# Tuning a minibinder against excinuclease ABC subunit C

The starting design was an 89-residue helical minibinder set against excinuclease ABC subunit C from Flavobacteriales, possibly just one domain of that protein.

Target: MCYCYILYSKSLNKYYIGHSCENLQERLRRHLSAHNGFTSKVKDWIIVYTEKFCSKAQAYKREREIKAWKSKLKIQKLISEKNRIEHPDL

Starting design: DPNLSPPARDLIADLRELLPQFRAAVRAGDRKEILAPIAESRFAYGNLQDEGGARSRSFKKVFRKIRRVAKKAGETAFVRWLDDFAAAN

In silico complex, binder last:
Amino acid sequence: MCYCYILYSKSLNKYYIGHSCENLQERLRRHLSAHNGFTSKVKDWIIVYTEKFCSKAQAYKREREIKAWKSKLKIQKLISEKNRIEHPDL
Amino acid sequence: DPNLSPPARDLIADLRELLPQFRAAVRAGDRKEILAPIAESRFAYGNLQDEGGARSRSFKKVFRKIRRVAKKAGETAFVRWLDDFAAAN
Repeated sequence: MCYCYILYSKSLNKYYIGHSCENLQERLRRHLSAHNGFTSKVKDWIIVYTEKFCSKAQAYKREREIKAWKSKLKIQKLISEKNRIEHPDL
Repeated sequence: DPNLSPPARDLIADLRELLPQFRAAVRAGDRKEILAPIAESRFAYGNLQDEGGARSRSFKKVFRKIRRVAKKAGETAFVRWLDDFAAAN
């Protein structure tokens, strides 16, 4: 199982788009952890979007598609529509 | 480099595209705009390790440029992280 994912940092107001075939929480934890004496100065990155795929090639293709938008508004709309579907009114 | 996977090739290109933004942020002294390319670089470098492109000439070239900008910005912790990354690959 592979994923296309989007990270968001509120403090930077920035998105990062990637793909992975590993557990995304472990992937994020490794990206943010201290490593060889280095401490990340920005640790508020969270996963705000995931999309499952049967193959790495499909997840990678989706990542490049989203990156090609070069538009925060389109990314925000994608996240909002996905959240509405997966988490309807509480 | 002809032996790079498409994901590795694209990650190196993404790092290369960060350079103008990173240089501009350093010149302006804008802390948020300096930290954003640092975080993006860390994510991309980690993903590049998984793709196997960290030893390529294309990567080493962009790595040196990012490191130079980080050092000029006084981002000593990030420079040390970059050096540790290079030593691990």

Binder helix 2 supplied most of the interface, with Phe43 nestled among the target's Leu7, Tyr16, His31 and Trp45. Helix 1 lay against target Tyr60 and presented acidic side chains to Arg64, Lys67 and Lys70, while helix 4 covered target Phe38. All structures here were computed, and every outcome reflects how a modelled interface was rated, not a measurement.

Each step was made from, and compared with, the best design so far, called the reference. Mutations always refer to the binder.

## Step 1: Pro37→Ala and Glu40→Leu

With Pro37→Ala and Glu40→Leu in helix 2, predicted affinity was much higher. Glu40 had only grazed target Tyr16, whereas leucine laid a nonpolar surface against it. Position 37 had no consistent target contact either way, but replacing proline may have steadied the helix. Either mutation could have driven the gain, and both were carried forward.

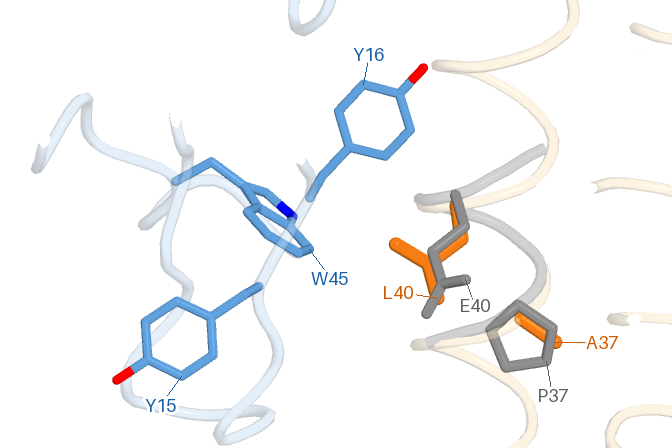
Glu40→Leu and Pro37→Ala, with old side chains in gray, new ones in orange, and target Tyr15, Tyr16 and Trp45 in blue. Only one of the repeated predictions is pictured each time, with dashes for its possible hydrogen bonds; a bond that most other predictions lack is treated as absent in the text.

## Step 2: Arg31→Glu and Glu33→Met

Combining Arg31→Glu with Glu33→Met in helix 2 was predicted to destabilize the complex severely. Arg31 had sat near the similarly charged target Lys41, so reversing it looked reasonable, but methionine could not keep Glu33's salt bridge to target Lys14. The variant could not be placed reliably, leaving the cause uncertain, and it was dropped.

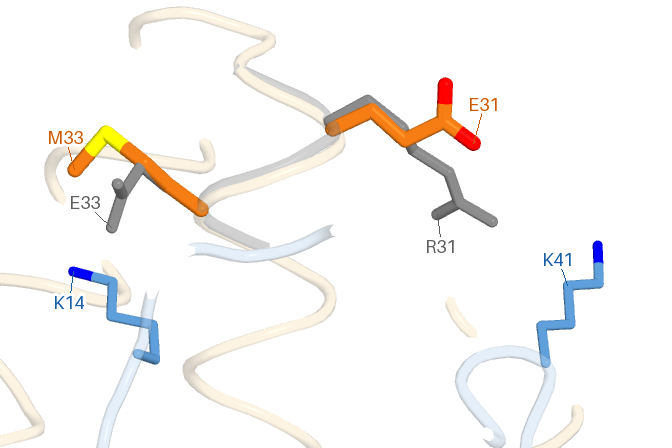
Glu33→Met and Arg31→Glu laid onto the reference pose, with target Lys14 and Lys41.

## Step 3: Tyr45→Met and Asn47→Asp

The variant carrying Tyr45→Met and Asn47→Asp in helix 2 was predicted to bind more tightly. Asn47 had hydrogen-bonded to target Tyr16 and Arg27. Aspartate kept the Tyr16 bond, added one to target His31 and formed a salt bridge with Arg27. That charge pairing was the likelier explanation, since neither residue at 45 engaged the target steadily, but it was not tested alone. Both mutations joined the reference.

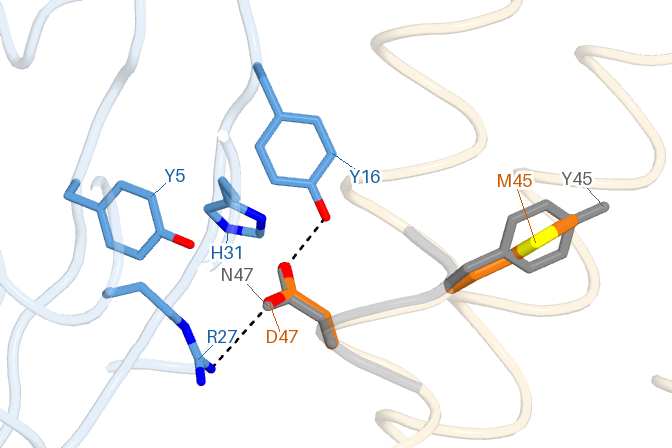
Asn47→Asp and Tyr45→Met with target Tyr5, Tyr16, Arg27 and His31.

## Step 4: Leu40→Asn and Arg42→Lys

Predicted affinity was lower after Leu40→Asn and Arg42→Lys in helix 2. The polar asparagine only brushed target Tyr15 and Tyr16, giving up leucine's packing. Arg42 had leaned on target Phe38 and hydrogen-bonded to the backbone of Ser33, while lysine merely skimmed target Thr39. Either loss could have mattered, and neither mutation was kept.

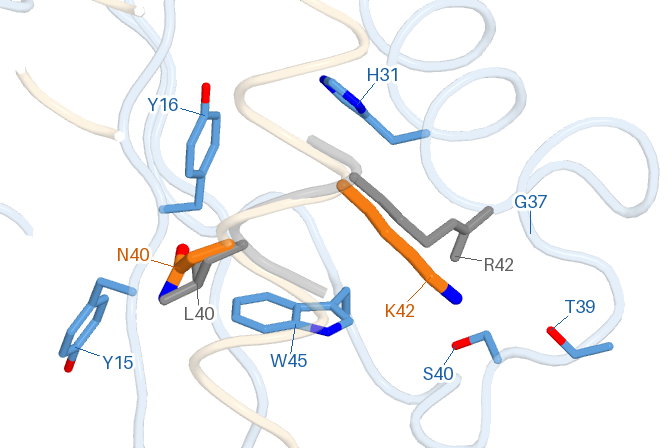
Arg42→Lys and Leu40→Asn with target residues including Tyr15, Tyr16 and Thr39.

## Step 5: Asp47→Thr and Ala77→Asp

With Asp47→Thr and Ala77→Asp, the design was predicted to bind more weakly. Threonine hydrogen-bonded to target Tyr16 and Arg27 but lacked the salt bridge and the bond to target His31. On helix 4, Asp77 still touched target Phe38, perhaps at the cost of holding a charge against a nonpolar ring. The reference stood.

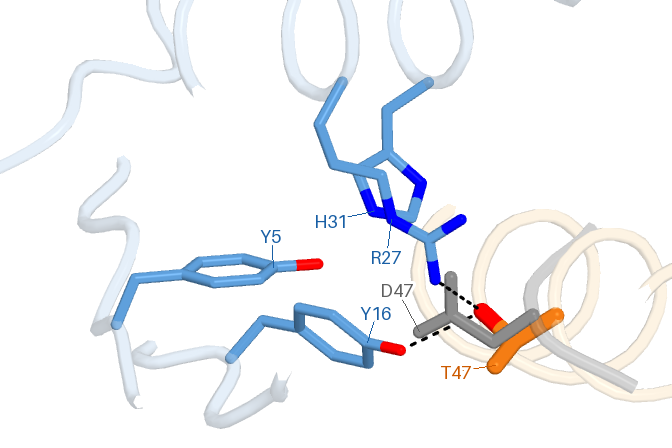
Asp47→Thr with target Tyr5, Tyr16, Arg27 and His31.

## Step 6: Leu35→Tyr and Ala36→Asp

Leu35→Tyr and Ala36→Asp, neighbors in helix 2, lowered predicted affinity sharply. Tyrosine retained the contact with target Val42 and reached Lys41, while aspartate stayed against target Lys14 and gained a salt bridge to it. These contacts did not explain the drop, though crowding or the cost of stripping water from polar groups might. The pair was discarded.

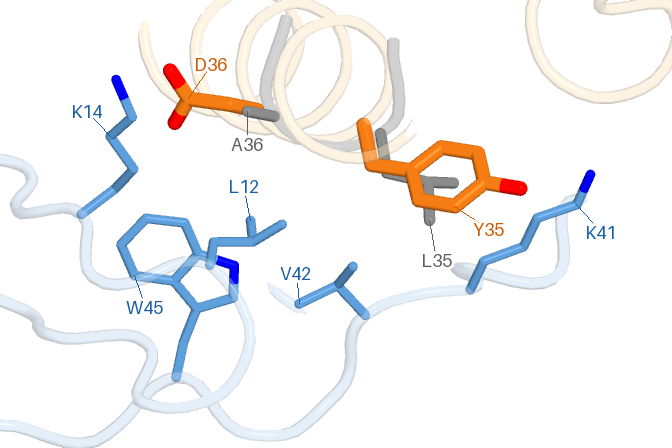
Ala36→Asp and Leu35→Tyr with target Leu12, Lys14, Lys41, Val42 and Trp45.

## Step 7: Pro7→Leu and Ala36→Trp

Together, Pro7→Leu and Ala36→Trp were predicted to destabilize the complex. Tryptophan spread beyond target Lys14 to Leu12, Tyr16 and Trp45, and Leu7 in helix 1 touched target His19 as well as Tyr60. However, binder Pro6 lost its hold on Tyr60, and binder Phe43 lost a contact it had by then made with target Leu32. The added bulk may have shifted the binder, and neither mutation was retained.

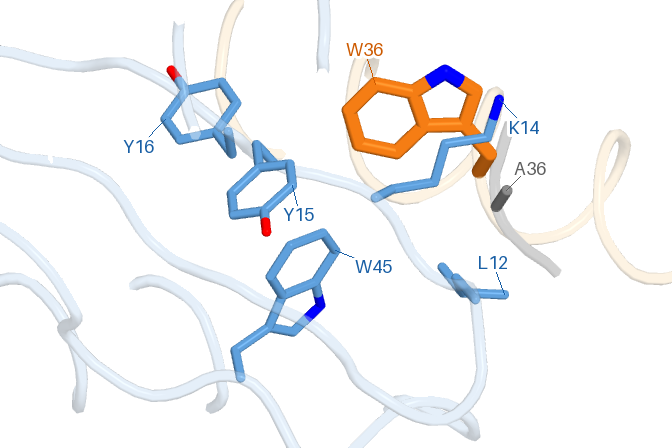
Ala36→Trp with target Leu12, Lys14, Tyr15, Tyr16 and Trp45.

## Step 8: Arg31→Gln and Leu35→Ile

Arg31→Gln with Leu35→Ile left predicted affinity about the same. Glutamine removed the positive charge near target Lys41 without finding a partner. Isoleucine touched target Leu12 and Lys41 in addition to Val42, and binder Leu40 picked up target Trp45. The tidier-looking interface brought no clear benefit, so the reference was unchanged.

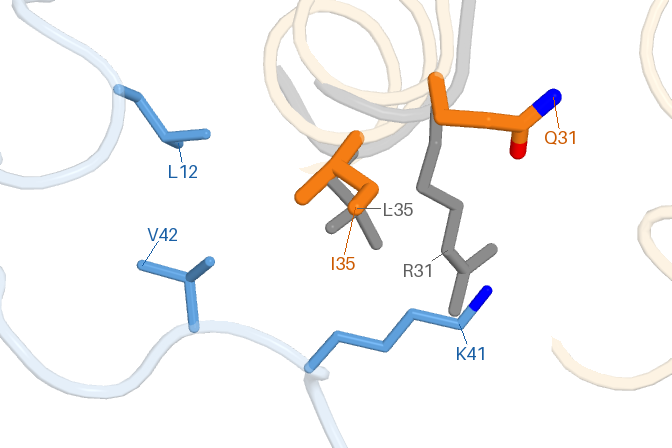
Leu35→Ile and Arg31→Gln with target Leu12, Lys41 and Val42.

## Step 9: Arg31→Lys and Ser41→Ile

After Arg31→Lys and Ser41→Ile in helix 2, the design was predicted to bind about as tightly as before. Lysine made no lasting contact where arginine had approached target Lys41, and neither serine nor isoleucine at binder position 41 engaged the target. Both sites appeared peripheral, and the mutations were left behind.

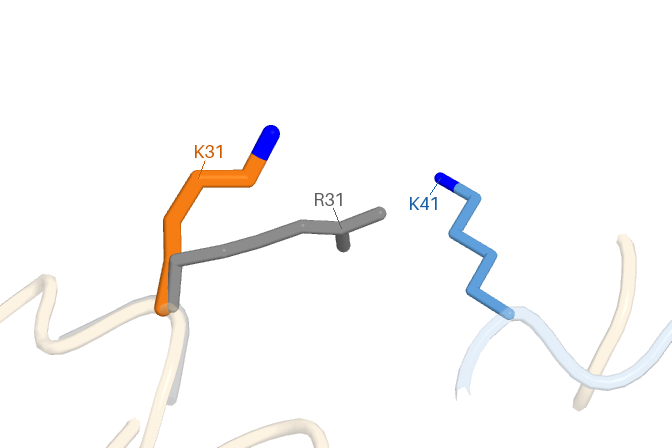
Arg31→Lys with target Lys41.

## Step 10: Phe43→Leu and Ala44→Tyr

Predicted affinity was far lower with Phe43→Leu and Ala44→Tyr in helix 2. The binder adopted a different pose, with Leu43 against target Tyr60 and Lys61, away from the pocket phenylalanine had filled. Ala44 had scarcely reached target Tyr16, while Tyr44 met target Tyr60 and hydrogen-bonded to His19. An underfilled pocket or new bulk beside it could have caused the move. The variant was rejected.

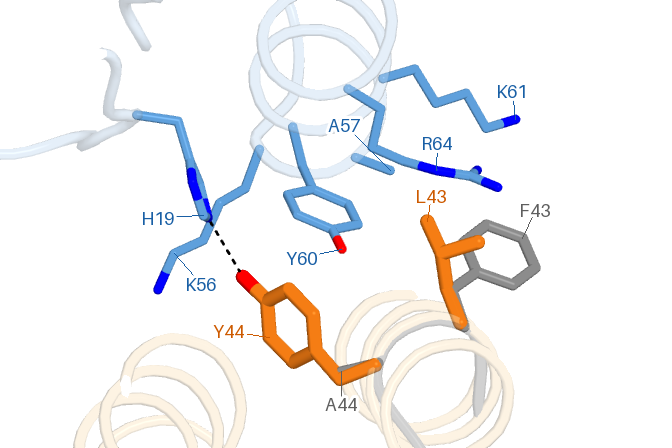
Phe43→Leu and Ala44→Tyr, with the old binder laid onto the new pose, near target His19, Tyr60 and Lys61.

## Step 11: Asp14→Glu and Trp81→Phe

The design bearing Asp14→Glu and Trp81→Phe was predicted to bind much more weakly. In the reference, Asp14 on helix 1 formed a salt bridge with target Lys67, and Trp81 on helix 4 rested on target Phe38. Both swaps preserved chemical character while altering size, so fit may have mattered, but no dependable arrangement emerged to show how. Neither was adopted.

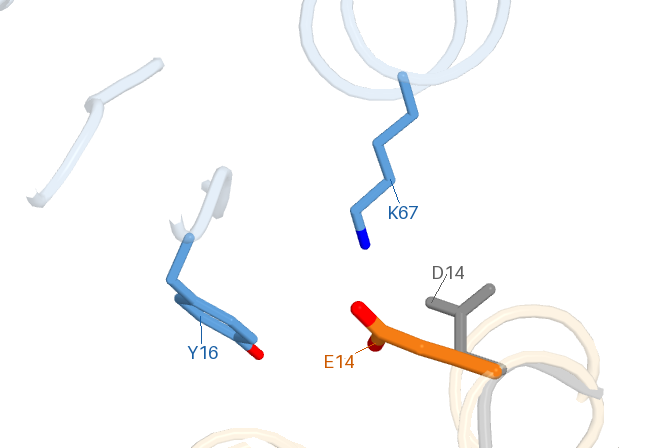
Asp14→Glu laid onto the reference pose, with target Tyr16 and Lys67.

## Step 12: Leu11→Phe and Phe43→Tyr

Leu11→Phe plus Phe43→Tyr was predicted to destabilize the complex greatly. Tyrosine kept phenylalanine's neighbors and added hydrogen bonds to target Trp45 and, through its own backbone, Tyr16. Position 11 in helix 1 made only glancing contacts before and after. Nothing in the contacts accounted for the loss, although burying a hydroxyl or crowding the binder's own helices could have been costly. The reference stayed.

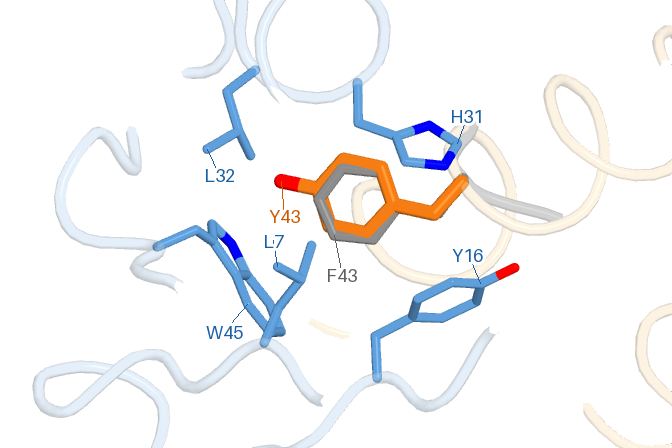
Phe43→Tyr with target Leu7, Tyr16, His31, Leu32 and Trp45.

## Step 13: Pro6→Tyr and Ala39→Tyr

Predicted affinity hardly moved with Pro6→Tyr and Ala39→Tyr. In helix 1, Tyr6 reproduced proline's packing and backbone hydrogen bond with target Tyr60. In helix 2, Tyr39 kept alanine's contact with target Trp45, lay against Val42 and bonded to that valine's backbone. There seemed to be room for larger residues but no net reward, and they were not kept.

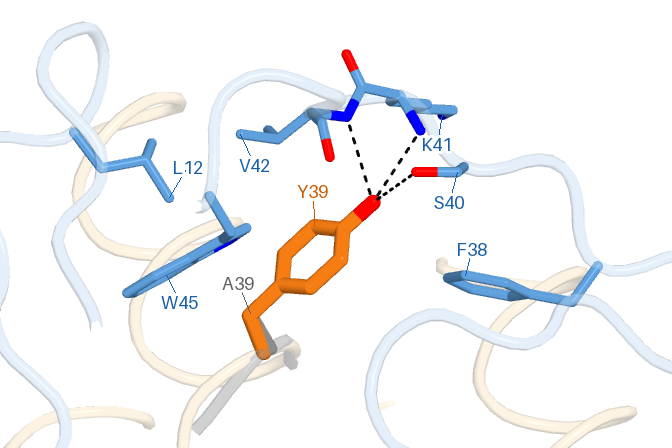
Ala39→Tyr with target residues including Phe38, Val42 and Trp45.

## Step 14: Pro6→Arg and Asp84→Glu

Pro6→Arg and Asp84→Glu made little difference to the predicted stability of the complex. Arg6 stayed against target Tyr60 but lost the backbone hydrogen bond, while Glu84 on helix 4 added a hydrogen bond to the existing contact with target Asn36. The effects may have cancelled or simply been small. The reference was retained.

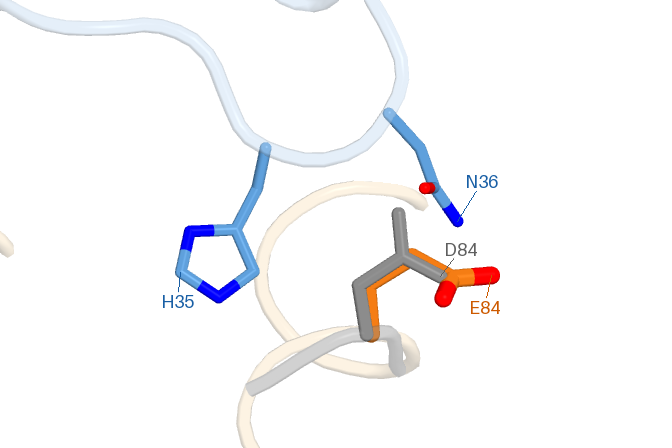
Asp84→Glu with target His35 and Asn36.

## Step 15: Pro7→Tyr and Phe43→Ala

Much weaker binding was predicted for Pro7→Tyr with Phe43→Ala. Pro7 had rested on target Tyr60, and Phe43 had filled the pocket around target Tyr16 and Trp45. Alanine's methyl group would leave that space largely empty, a plausible cause, though the placement was too uncertain to inspect and Tyr7 may have contributed. Both were dropped.

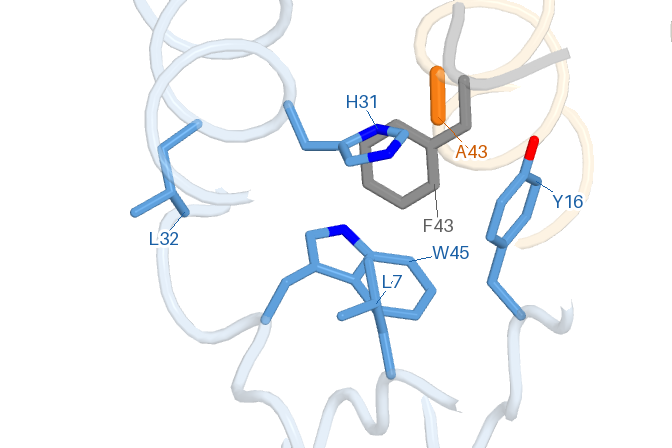
Phe43→Ala with target Leu7, Tyr16, His31, Leu32 and Trp45.

## Step 16: Asp14→Glu and Ala77→Gly

Pairing Asp14→Glu with Ala77→Gly gave far lower predicted affinity. As in step 11, no trustworthy pose emerged, casting suspicion on the shared glutamate, whose extra length may not have suited the site by target Lys67. Still, glycine removed the methyl group that had met target Phe38 and could have loosened helix 4. The variant was set aside.

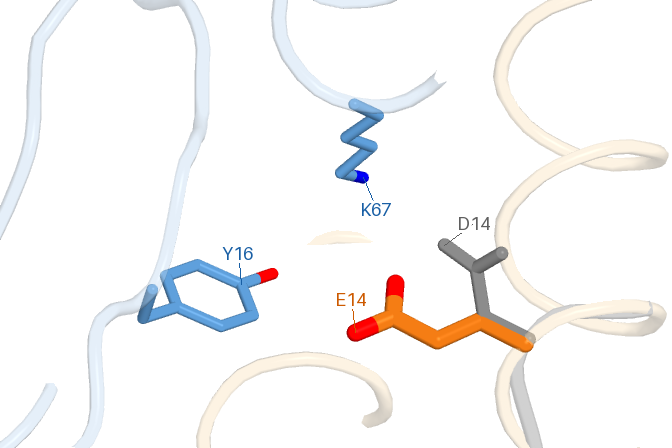
Asp14→Glu in this variant, laid onto the reference pose, with target Tyr16 and Lys67.

## The final design and what the target wants

The best design was the one from step 3, carrying Pro37→Ala, Glu40→Leu, Tyr45→Met and Asn47→Asp. Its interface was modelled with confidence, and its predicted affinity was much higher than that of the start.

Final design: DPNLSPPARDLIADLRELLPQFRAAVRAGDRKEILAAIALSRFAMGDLQDEGGARSRSFKKVFRKIRRVAKKAGETAFVRWLDDFAAAN

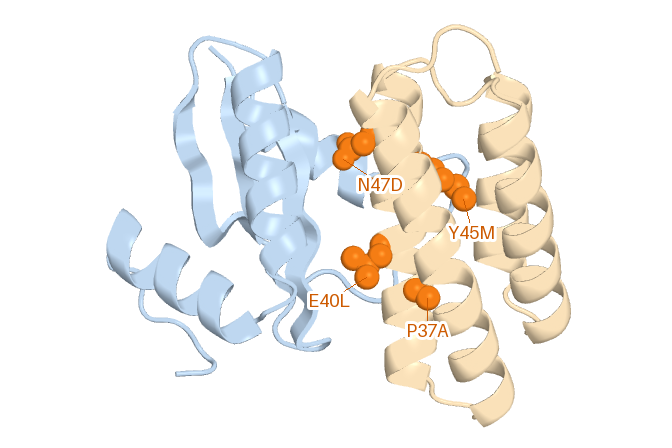
The final complex, with the target in pale blue, the binder in pale orange and side chains that differ from the start as orange spheres.

The predictions favored an interface centered on binder helix 2: phenylalanine at 43 among target Leu7, Tyr16, His31, Leu32 and Trp45, a nonpolar leucine at 40 against Tyr16, and aspartate at 47 pairing with target Arg27. Around that center, they favored a small residue at 36, no proline at 37, and keeping Arg42, Ala77 and Trp81 against target Phe38. Binder Asp14 and Glu33 supplied acidic partners for target Lys67 and Lys14. Because mutations came in pairs, each of these preferences remained an inference.

Binder positions 6, 31, 39, 41 and 84 accepted some substitutions without a clear gain. The changes to avoid, as far as the predictions went, were replacing Phe43 even with a close relative, putting a polar residue at 40, removing the charge at 47, adding bulk or charge at 36, and lengthening Asp14. Extra contacts alone did not ensure higher predicted affinity, and the favored design paired a snug nonpolar center with acidic side chains facing the target's basic residues.